**Supplementary Note: Sequence Changes in a Nanobody Directed at Regulator of G-protein Signaling 3**

The target was regulator of G-protein signaling 3 (RGS3), possibly one domain of it. RGS proteins speed GTP hydrolysis by G-protein alpha subunits. The binder was a nanobody of 116 residues, numbered sequentially along the chain and not by an antibody scheme.

Target sequence: MKNRLTFLRKRNESPGSNPSCKLDKAMKSVKPTPEEALRWGESLDKLLVHKYGLAAFRAFLRTEFSEENLEFWLACEDYKKIKSQSKMASKAKKIFSEYIAIQSCKEVNLDSYTREHTKENLQNITCSCFDLAQKRIYGLMEKDSYPRFLRSELYVDLVNQKKPNSMSASSS

Starting binder sequence: QVQLQESGGGLVQAGGSLRLSCVASGRSFIFYRVVWFRQAPGKERKFVAAIRGEETSYAESVKGRFTISRDNAKNTVHLQMNSLKPEDTAVYYCHSTFRGYLGSYWGKGTQVTVSS

Modelled complex:
Amino acid sequence: MKNRLTFLRKRNESPGSNPSCKLDKAMKSVKPTPEEALRWGESLDKLLVHKYGLAAFRAFLRTEFSEENLEFWLACEDYKKIKSQSKMASKAKKIFSEYIAIQSCKEVNLDSYTREHTKENLQNITCSCFDLAQKRIYGLMEKDSYPRFLRSELYVDLVNQKKPNSMSASSS
Amino acid sequence: QVQLQESGGGLVQAGGSLRLSCVASGRSFIFYRVVWFRQAPGKERKFVAAIRGEETSYAESVKGRFTISRDNAKNTVHLQMNSLKPEDTAVYYCHSTFRGYLGSYWGKGTQVTVSS
């Protein structure tokens, strides 16, 4: 890799590029209402389409060392939006090497059949190359980590939160 | 069918140590991700420590006291628990995935009791 400009990104010290302007606006978003958070418990789909819900679930998965499942699922969602065949081919190879190849640094938990099926799809790259693998990883999250997330303090606190001018948990 | 077996639990006085082990029985399986959870009576199952390859992570309540490690030659994951406190009393569960297999697996648990 050429001299990565991570150090040179720090040269972005010009007044017009105030570091506080780089903050993730999703992290500064207004918390969901209890009703919004409750809907995430209806399905994993509803959790994953909500910006705050997605961030909460990612944080939860990170504590259990399974955040690569969500990262892979999201990468597959983005992959399906690619219009250019050359960009699609490039991205497909990157996703495979990062998430699917055995002993890759973000290897997701797939059975041998699904892994080989996905490898074969790279011989004729289409937007559906990762559909089976994505479905399998979604199913793994749905049966394993998603139920645990719904029992986590993070999720339960969001569902039970109260307005500031009520008998909230922080009332004195 | 994969069966996970935890061992090494028992009764120990506060300040003492225990070493838990998690092994897979049946076919030869290669651990990929292993997480220790614990469940105190009447409480939800809570994260304790995780290992994936050489990467480890710990719950804040156990950092500096517990060490998760892996012995690939014996296909075993260990949880070394030092400076035990009564609040560490719980059933400890091994939760694992295996390279090449879809899904995740739980052991039956091993009781750890720390007396004052």
């Amino acid at each position: 890799m050429k001299n990565r400009l991570t150090f040179l990104r720090k040269r972005n010290e010009s007044p017009g590029s105030n570091p506080s302007c780089k903050l993730d606006k999703a992290m500064k978003s207004v918390k969901p209402t209890p009703e919004e958070a409750l809907r995430w418990g209806e399905s994993l789909d509803k959790l994953l389409v909500h910006k705050y819900g997605l961030a909460a679930f990612r944080a939860f998965l990170r504590t259990e060392f399974s955040e690569e499942n969500l990262e892979f699922w999201l990468a597959c969602e983005d992959y399906k939006k690619i219009k250019s065949q050359s960009k699609m081919a490039s991205k497909a190879k990157k996703i495979f090497s990062e998430y699917i190849a055995i002993q890759s640094c973000k290897e997701v938990n797939l059975d041998s059949y699904t892994r080989e099926h996905t490898k074969e799809n790279l011989q004729n790259i289409t937007c559906s190359c990762f559909d089976l693998a994505q479905k399998r990883i979604y199913g793994l999250m749905e049966k394993d980590s998603y139920p645990r997330f719904l029992r986590s303090e993070l999720y339960v606190d969001l569902v039970n939160q109260k307005k500031p001018n009520s008998m909230s948990a922080s009332s004195s | 069918q994969v069966q996970l077996q935890e061992s090494g639990g028992g009764l120990v006085q506060a300040g003492g140590s225990l070493r838990l082990s998690c092994v897979a029985s049946g076919r030869s399986f290669i651990f990929y991700r292993v997480v220790w959870f614990r469940q105190a009576p009447g409480k939800e199952r809570k994260f304790v420590a995780a290992i994936r390859g050489e990467e480890t992570s710990y719950a804040e309540s156990v950092k500096g006291r517990f060490t998760i490690s892996r012995d690939n030659a014996k296909n075993t994951v260990h949880l070394q628990m030092n400076s035990l406190k009564p609040e560490d009393t719980a059933v400890y569960y091994c939760h694992s995935t295996f390279r090449g297999y879809l899904g995740s697996y739980w052991g039956k648990g091993t009781q750890v009791t720390v007396s004052s």

The site combined helical residues, among them E64, E67, E68, L140, D144 and R148, with loop residues F65, I102, E107, N109, L110 and D111. It was rich in acid, with F65 as an exposed aromatic surface. The starting binder reached it mainly through its three CDRs. Structures and binding effects alike were computed, the latter by scoring interfaces within a structure prediction model; none was measured. Each candidate was compared with the best design so far, called the reference.

1. As a variant of the reference, the candidate with I51L and R52I in CDR2 and G103I in CDR3 was predicted to be a much weaker binder of the target, and the reference stood. Binder R52 had bridged to target E68, hydrogen-bonded through its side chain to the backbone of F65 and lain against that ring. I51 and G103 had made only slight contacts. The model found no reliable placement for the variant. Isoleucine has no charge to offer E68, which may have contributed.

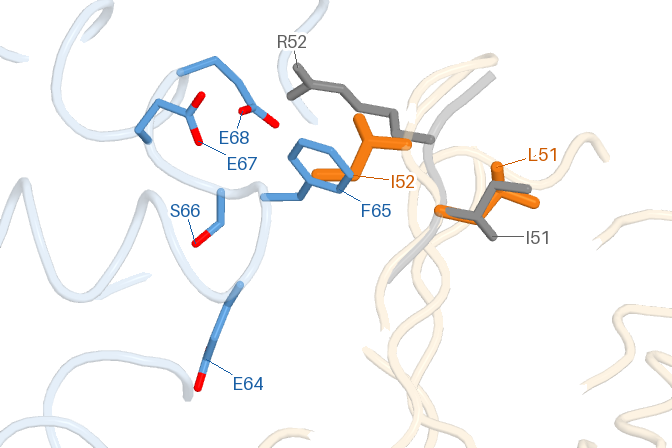
Close-up of I51L and R52I near target E64, F65, S66, E67 and E68, with the old side chains gray, the new ones orange and target residues blue; the variant is laid onto the earlier design's pose. Only one of the repeated predictions is pictured each time, with dashes for its possible hydrogen bonds; the text counts only contacts that most of the models share.

2. For R33M in CDR1 with R99Y in CDR3, the model expected binding to fall sharply, and the reference was kept. Binder R33 had hydrogen-bonded through its side chain to the backbone of target E64 and rested on F65, despite the like charge of R148 nearby. R99 had formed a salt bridge with E107. No dependable pose emerged for the variant. Both changes removed positive charge from an acidic site, a plausible reason for the loss.

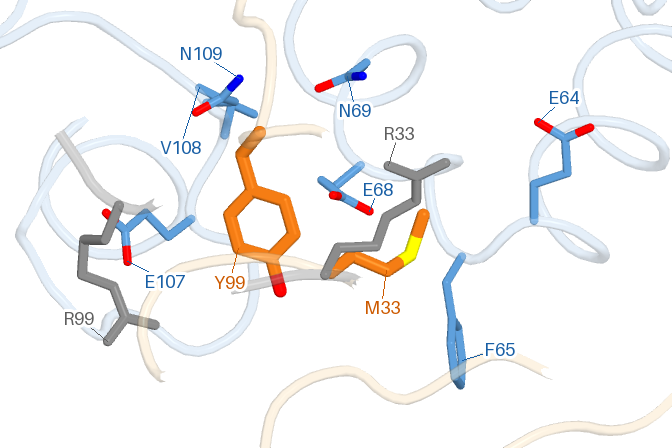
Close-up of R33M and R99Y near target E64, F65, E68, N69, E107, V108 and N109, with the variant laid onto the earlier design's pose.

3. As for Y32D in CDR1 with T97L in CDR3, the binder ended up binding better by prediction, and both changes entered the reference. Binder Y32 had contacted target E107 and hydrogen-bonded to its backbone; D32 made no steady contact. T97 had only grazed N109, whereas L97 lay against it and formed a hydrogen bond through its own backbone. Elsewhere V35 gained contact with E64, E44 with R151 and L102 with L140, while Y101 lost its backbone hydrogen bond to N109. Leucine's larger nonpolar side chain may have helped, but the changes were not separated.

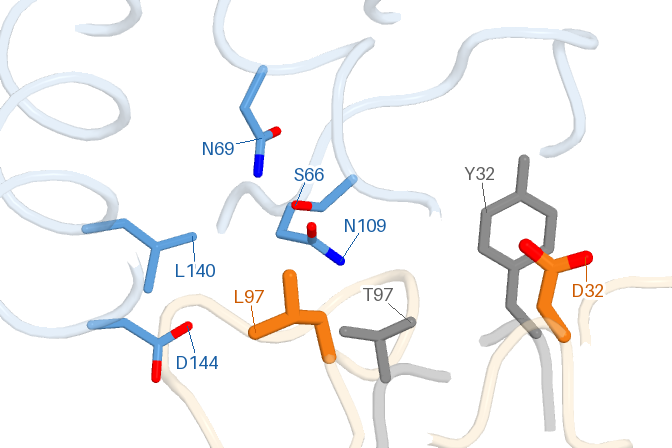
Close-up of Y32D and T97L near target S66, N69, N109, L140 and D144, with the old binder laid onto the new pose.

4. Entry note: the variant with Y58R in CDR2 and L97K and S104K in CDR3 was predicted to bind the target far less tightly than the reference, which did not change. Binder L97 had rested on target N109, and S104 had hydrogen-bonded to D144; Y58 had touched R11 and N12 only lightly. The model gave no trustworthy pose. Lysine might have been expected to suit D144 by charge, so the contacts do not explain the size of the loss.

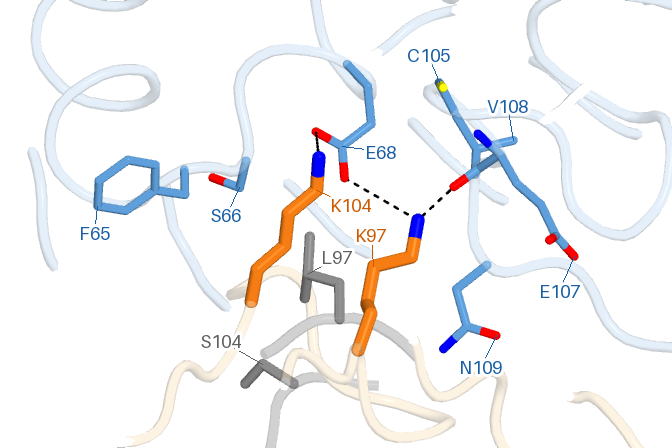
Close-up of L97K and S104K, with target F65, S66, E68, C105, E107, V108 and N109 drawn.

5. As a variant of the reference, the candidate with A50F in CDR2 and S104R in CDR3 was predicted to be a much weaker binder of the target and was set aside. Binder A50 had sat against target F65, and S104 had hydrogen-bonded to D144. The variant could not be placed with confidence. Both new side chains were far larger than the old, so crowding is a possible cause.

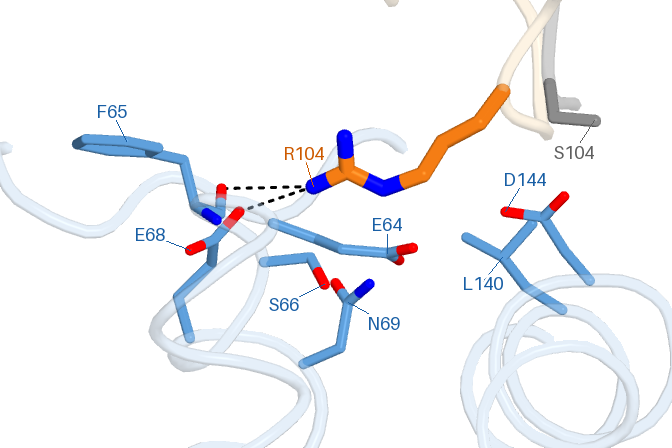
Close-up of S104R near target E64, F65, S66, E68, N69, L140 and D144.

6. For L97F with S104G, both in CDR3, the model expected binding to fall sharply, leaving the reference in place. Binder L97 had covered target N109 and S104 had hydrogen-bonded to D144, but no convincing pose was returned for the variant. Glycine has no side chain with which to replace serine's hydrogen bond; whether that or the bulkier F97 mattered more was not resolved.

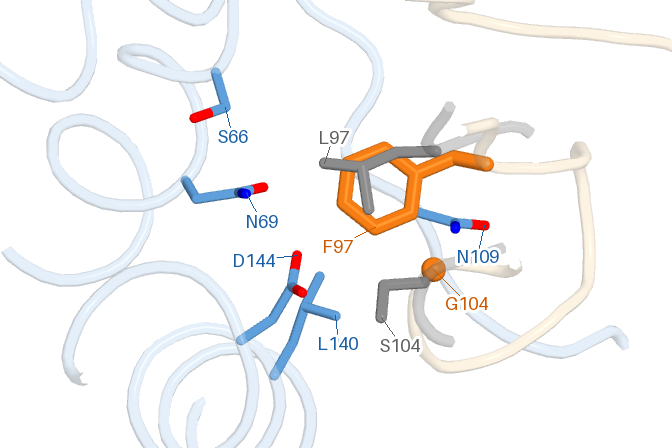
Close-up of L97F and S104G near target S66, N69, N109, L140 and D144.

7. As for H95T with G103R, both in CDR3, the binder ended up binding much worse by prediction, and the reference was retained. In this reference, binder H95 made light contact with target D144 and R148, and G103 with L140. The variant had no reliable pose. Arginine in place of glycine added much bulk beside L140, which may have been poorly tolerated.

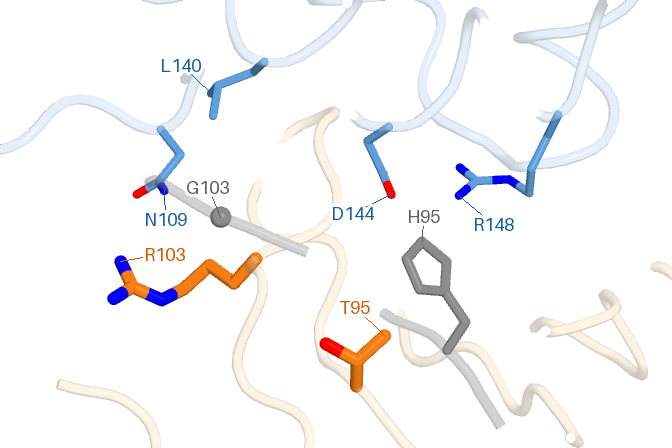
Close-up of H95T and G103R near target N109, L140, D144 and R148.

8. Entry note: the variant with L97T and Y101E in CDR3 was predicted to bind the target less tightly than the reference, which was kept. Binder T97 preserved the backbone hydrogen bond to target N109 but lost the side-chain contact. Residue 101 touched N109, L110 and D111 lightly before and after, and V35 lost its contact with E64. Threonine's smaller, more polar side chain probably covered N109 less well.

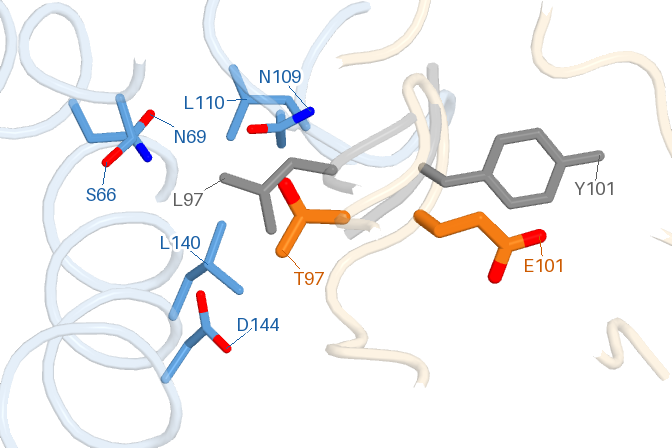
Close-up of L97T and Y101E near target S66, N69, N109, L110, L140 and D144.

9. As a variant of the reference, the candidate with E55R in CDR2 and G100R and Y101E in CDR3 was predicted to be a stronger binder of the target, and it became the new reference. Binder R55 stayed on target F65 and added salt bridges to E67 and E68. R100 bridged to E107 and lay against I102, where G100 had made only slight contacts. E101 contacted the target as lightly as Y101 had. D32 gained a hydrogen bond to N109, R52 one to the backbone of E107, and K46 a salt bridge with E153; E44, L97 and R99 each lost a contact. Two new positive charges facing acids offer a likely reason, though the changes came together.

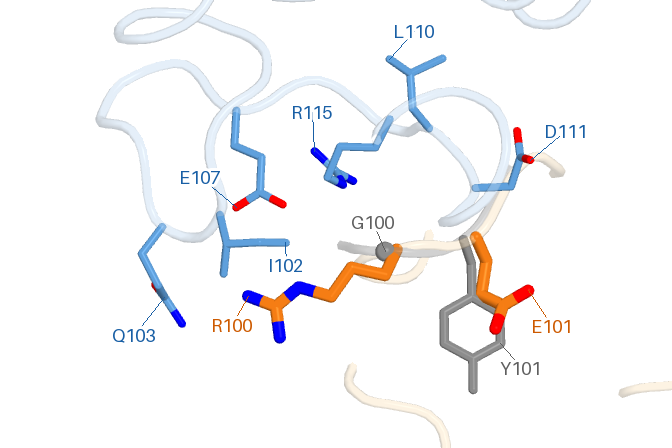
Close-up of G100R and Y101E near target I102, Q103, E107, L110, D111 and R115.

10. For A50S and S57A in CDR2 with L97I in CDR3, the model expected binding to fall sharply, and the reference stood. Binder S50 still met target F65, and I97 even gained L140 and a backbone hydrogen bond to N109. A57, however, lost the side-chain hydrogen bond to the backbone of T63, which alanine cannot make. The pose also shifted: D32 lost N109, R33 lost S66 and V35 lost E64, while E44 came near the like-charged E153.

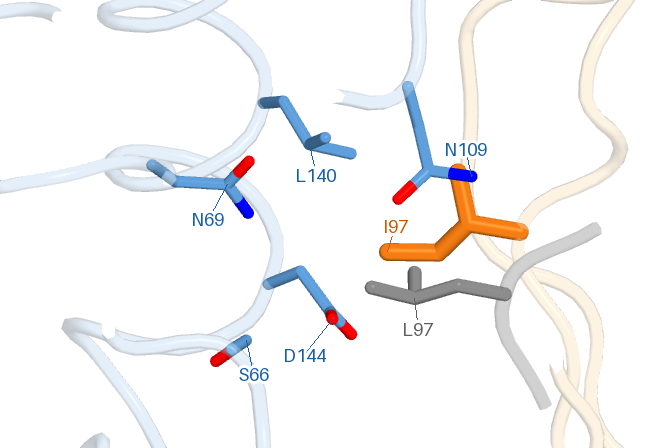
Close-up of L97I near target S66, N69, N109, L140 and D144.

11. As for G53D with S57N, both in CDR2, the binder ended up binding better by prediction, and both changes were carried forward. Binder N57 kept the side-chain hydrogen bond to the backbone of target T63 and the contact with F65. Neither G53 nor D53 made steady contact. The listed contacts therefore do not explain the gain.

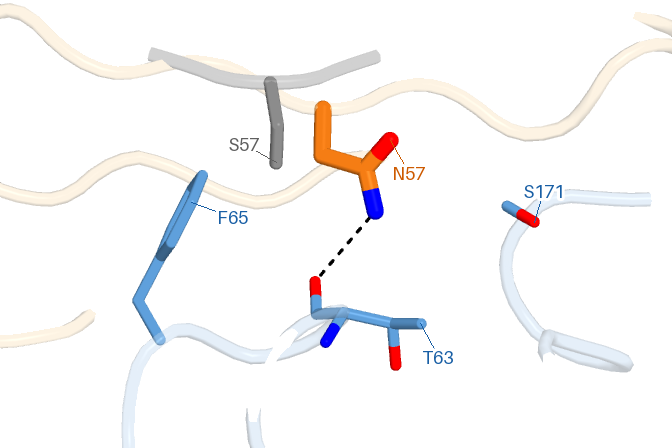
Close-up of S57N near target T63, F65 and S171.

12. Entry note: the variant with R55L and N57D in CDR2 was predicted to bind the target far less tightly than the reference, which was unchanged. Binder L55 and D57 both still met target F65, but the salt bridge from residue 55 to E67 and the hydrogen bond from residue 57 to the backbone of T63 were gone. The pose shifted, and L102 left D111. Losing a positive charge and adding a negative one near acidic residues plausibly hurt.

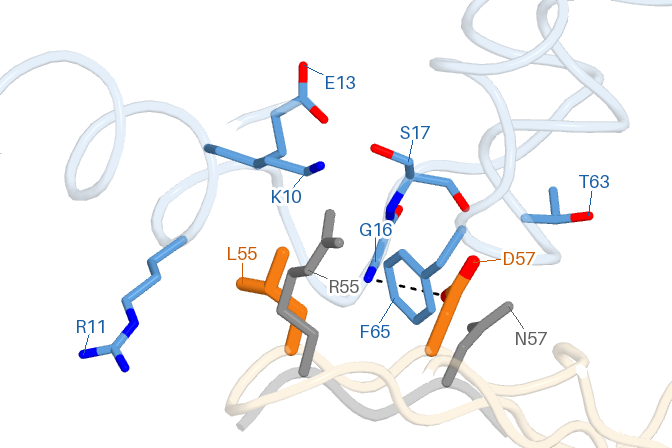
Close-up of R55L and N57D, with target K10, R11, E13, G16, S17, T63 and F65 drawn.

13. As a variant of the reference, the candidate with A50M in CDR2 and L97V in CDR3 was predicted to be a much weaker binder of the target and was not adopted. Binder M50 touched target F65 only lightly, while V97 still lay against N109. In a shifted pose, R33 gained a hydrogen bond to the backbone of E64, but V35 lost E64, R55 its bridge to E67 and N57 its bond to T63. Methionine's bulk may have disturbed the fit against F65.

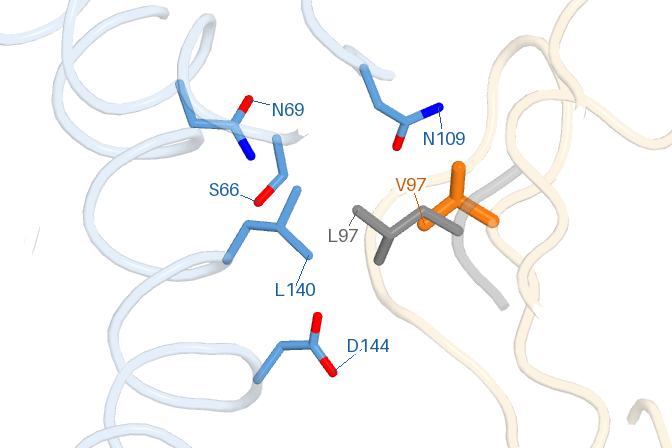
Close-up of L97V near target S66, N69, N109, L140 and D144.

14. For R52A and Y58D in CDR2 with L102W in CDR3, the model expected binding to fall, and the reference was kept. Binder A52 still met target F65 but lost the salt bridge with E68 and the hydrogen bond to the backbone of E107. W102 gave up D111 yet gained G139, K143 and a hydrogen bond to the backbone of R136. Residue 58 made no steady contact either way. D32 also lost N109, and R55 lost E67. The missing charge at position 52 may have outweighed the tryptophan's added contacts.

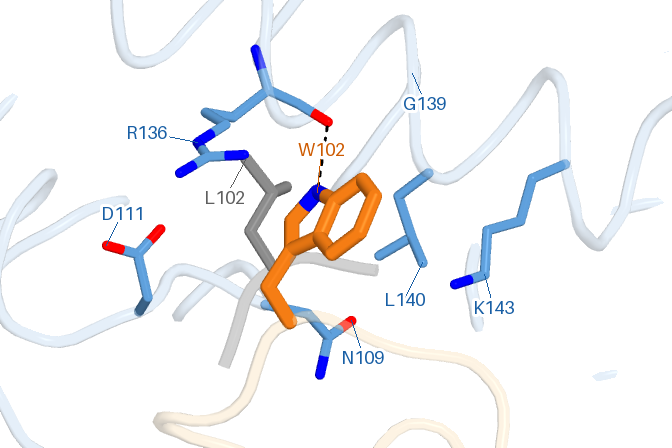
Close-up of L102W near target N109, D111, R136, G139, L140 and K143.

15. As for H95F with L97I, both in CDR3, the binder ended up binding much worse by prediction, and the reference remained. Binder H95 had hydrogen-bonded to target D144; F95 lay against D144 and R148 without that bond. I97 kept its contact with N109, while E101 lost a backbone-to-backbone hydrogen bond with L110. Phenylalanine cannot satisfy a charged acid as a polar side chain can, a likely part of the loss.

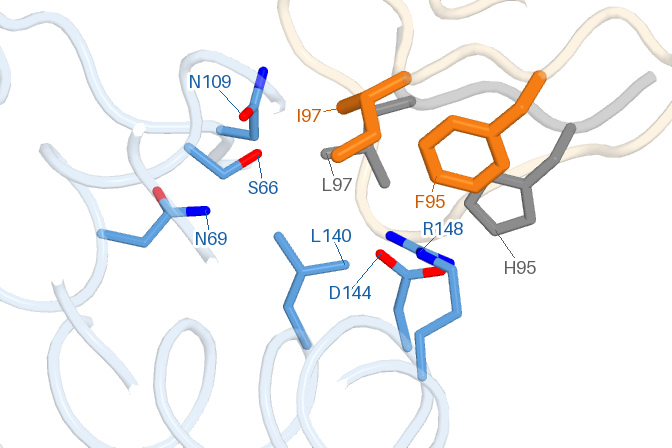
Close-up of H95F and L97I near target S66, N69, N109, L140, D144 and R148.

16. Entry note: the variant with R55W in CDR2 and H95Q and E101S in CDR3 was predicted to bind the target less tightly than the reference, which stood. Binder W55 lay against target K10 and F65 but lost the salt bridge with E67. Q95 kept the hydrogen bond to D144, and S101 the backbone pairing with L110. R33 gained a bond to the backbone of E64, while L102 lost D111. The loss of positive charge at position 55 is the plainest candidate cause.

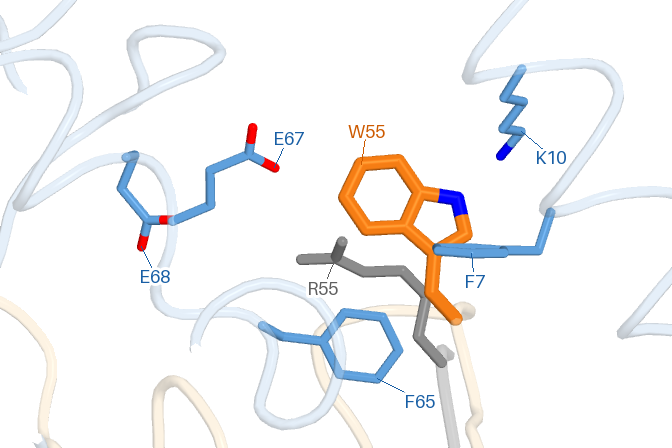
Close-up of R55W near target F7, K10, F65, E67 and E68.

The best design was therefore the reference set by candidate 11, carrying Y32D, T97L, E55R, G100R, Y101E, G53D and S57N. It was predicted to bind far better than the starting binder.

Final binder sequence: QVQLQESGGGLVQAGGSLRLSCVASGRSFIFDRVVWFRQAPGKERKFVAAIRDERTNYAESVKGRFTISRDNAKNTVHLQMNSLKPEDTAVYYCHSLFRRELGSYWGKGTQVTVSS

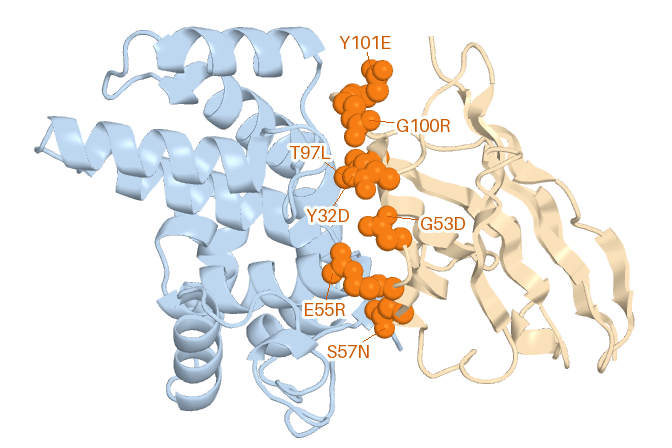
The whole final complex, with the target pale blue, the binder pale orange and the side chains that differ from the start shown as orange spheres.

Taken together, the predictions favored a binder that set positive charge against the target's acids and kept a close fit around F65. In CDR2, R52 and R55 served E68 and E67 while resting on F65, and every uncharged replacement tried there accompanied a loss. Position 50 favored small alanine: serine, methionine and phenylalanine all appeared in much weaker candidates. Position 57 favored a side chain able to hydrogen-bond to the backbone of T63, as serine and asparagine did. In CDR3, R100 paired with E107, L97 covered N109, and H95 and S104 hydrogen-bonded to D144. No replacement for L97, H95 or S104 was predicted to help, though each was tested only alongside other changes. The predictions advised against removing positive charge near E67 and E68, enlarging A50 or G103, and trading polar contacts for nonpolar bulk beside D144. The benefit seen with G53D and S57N remained unexplained, and because changes always came in groups, these preferences are best tested one at a time.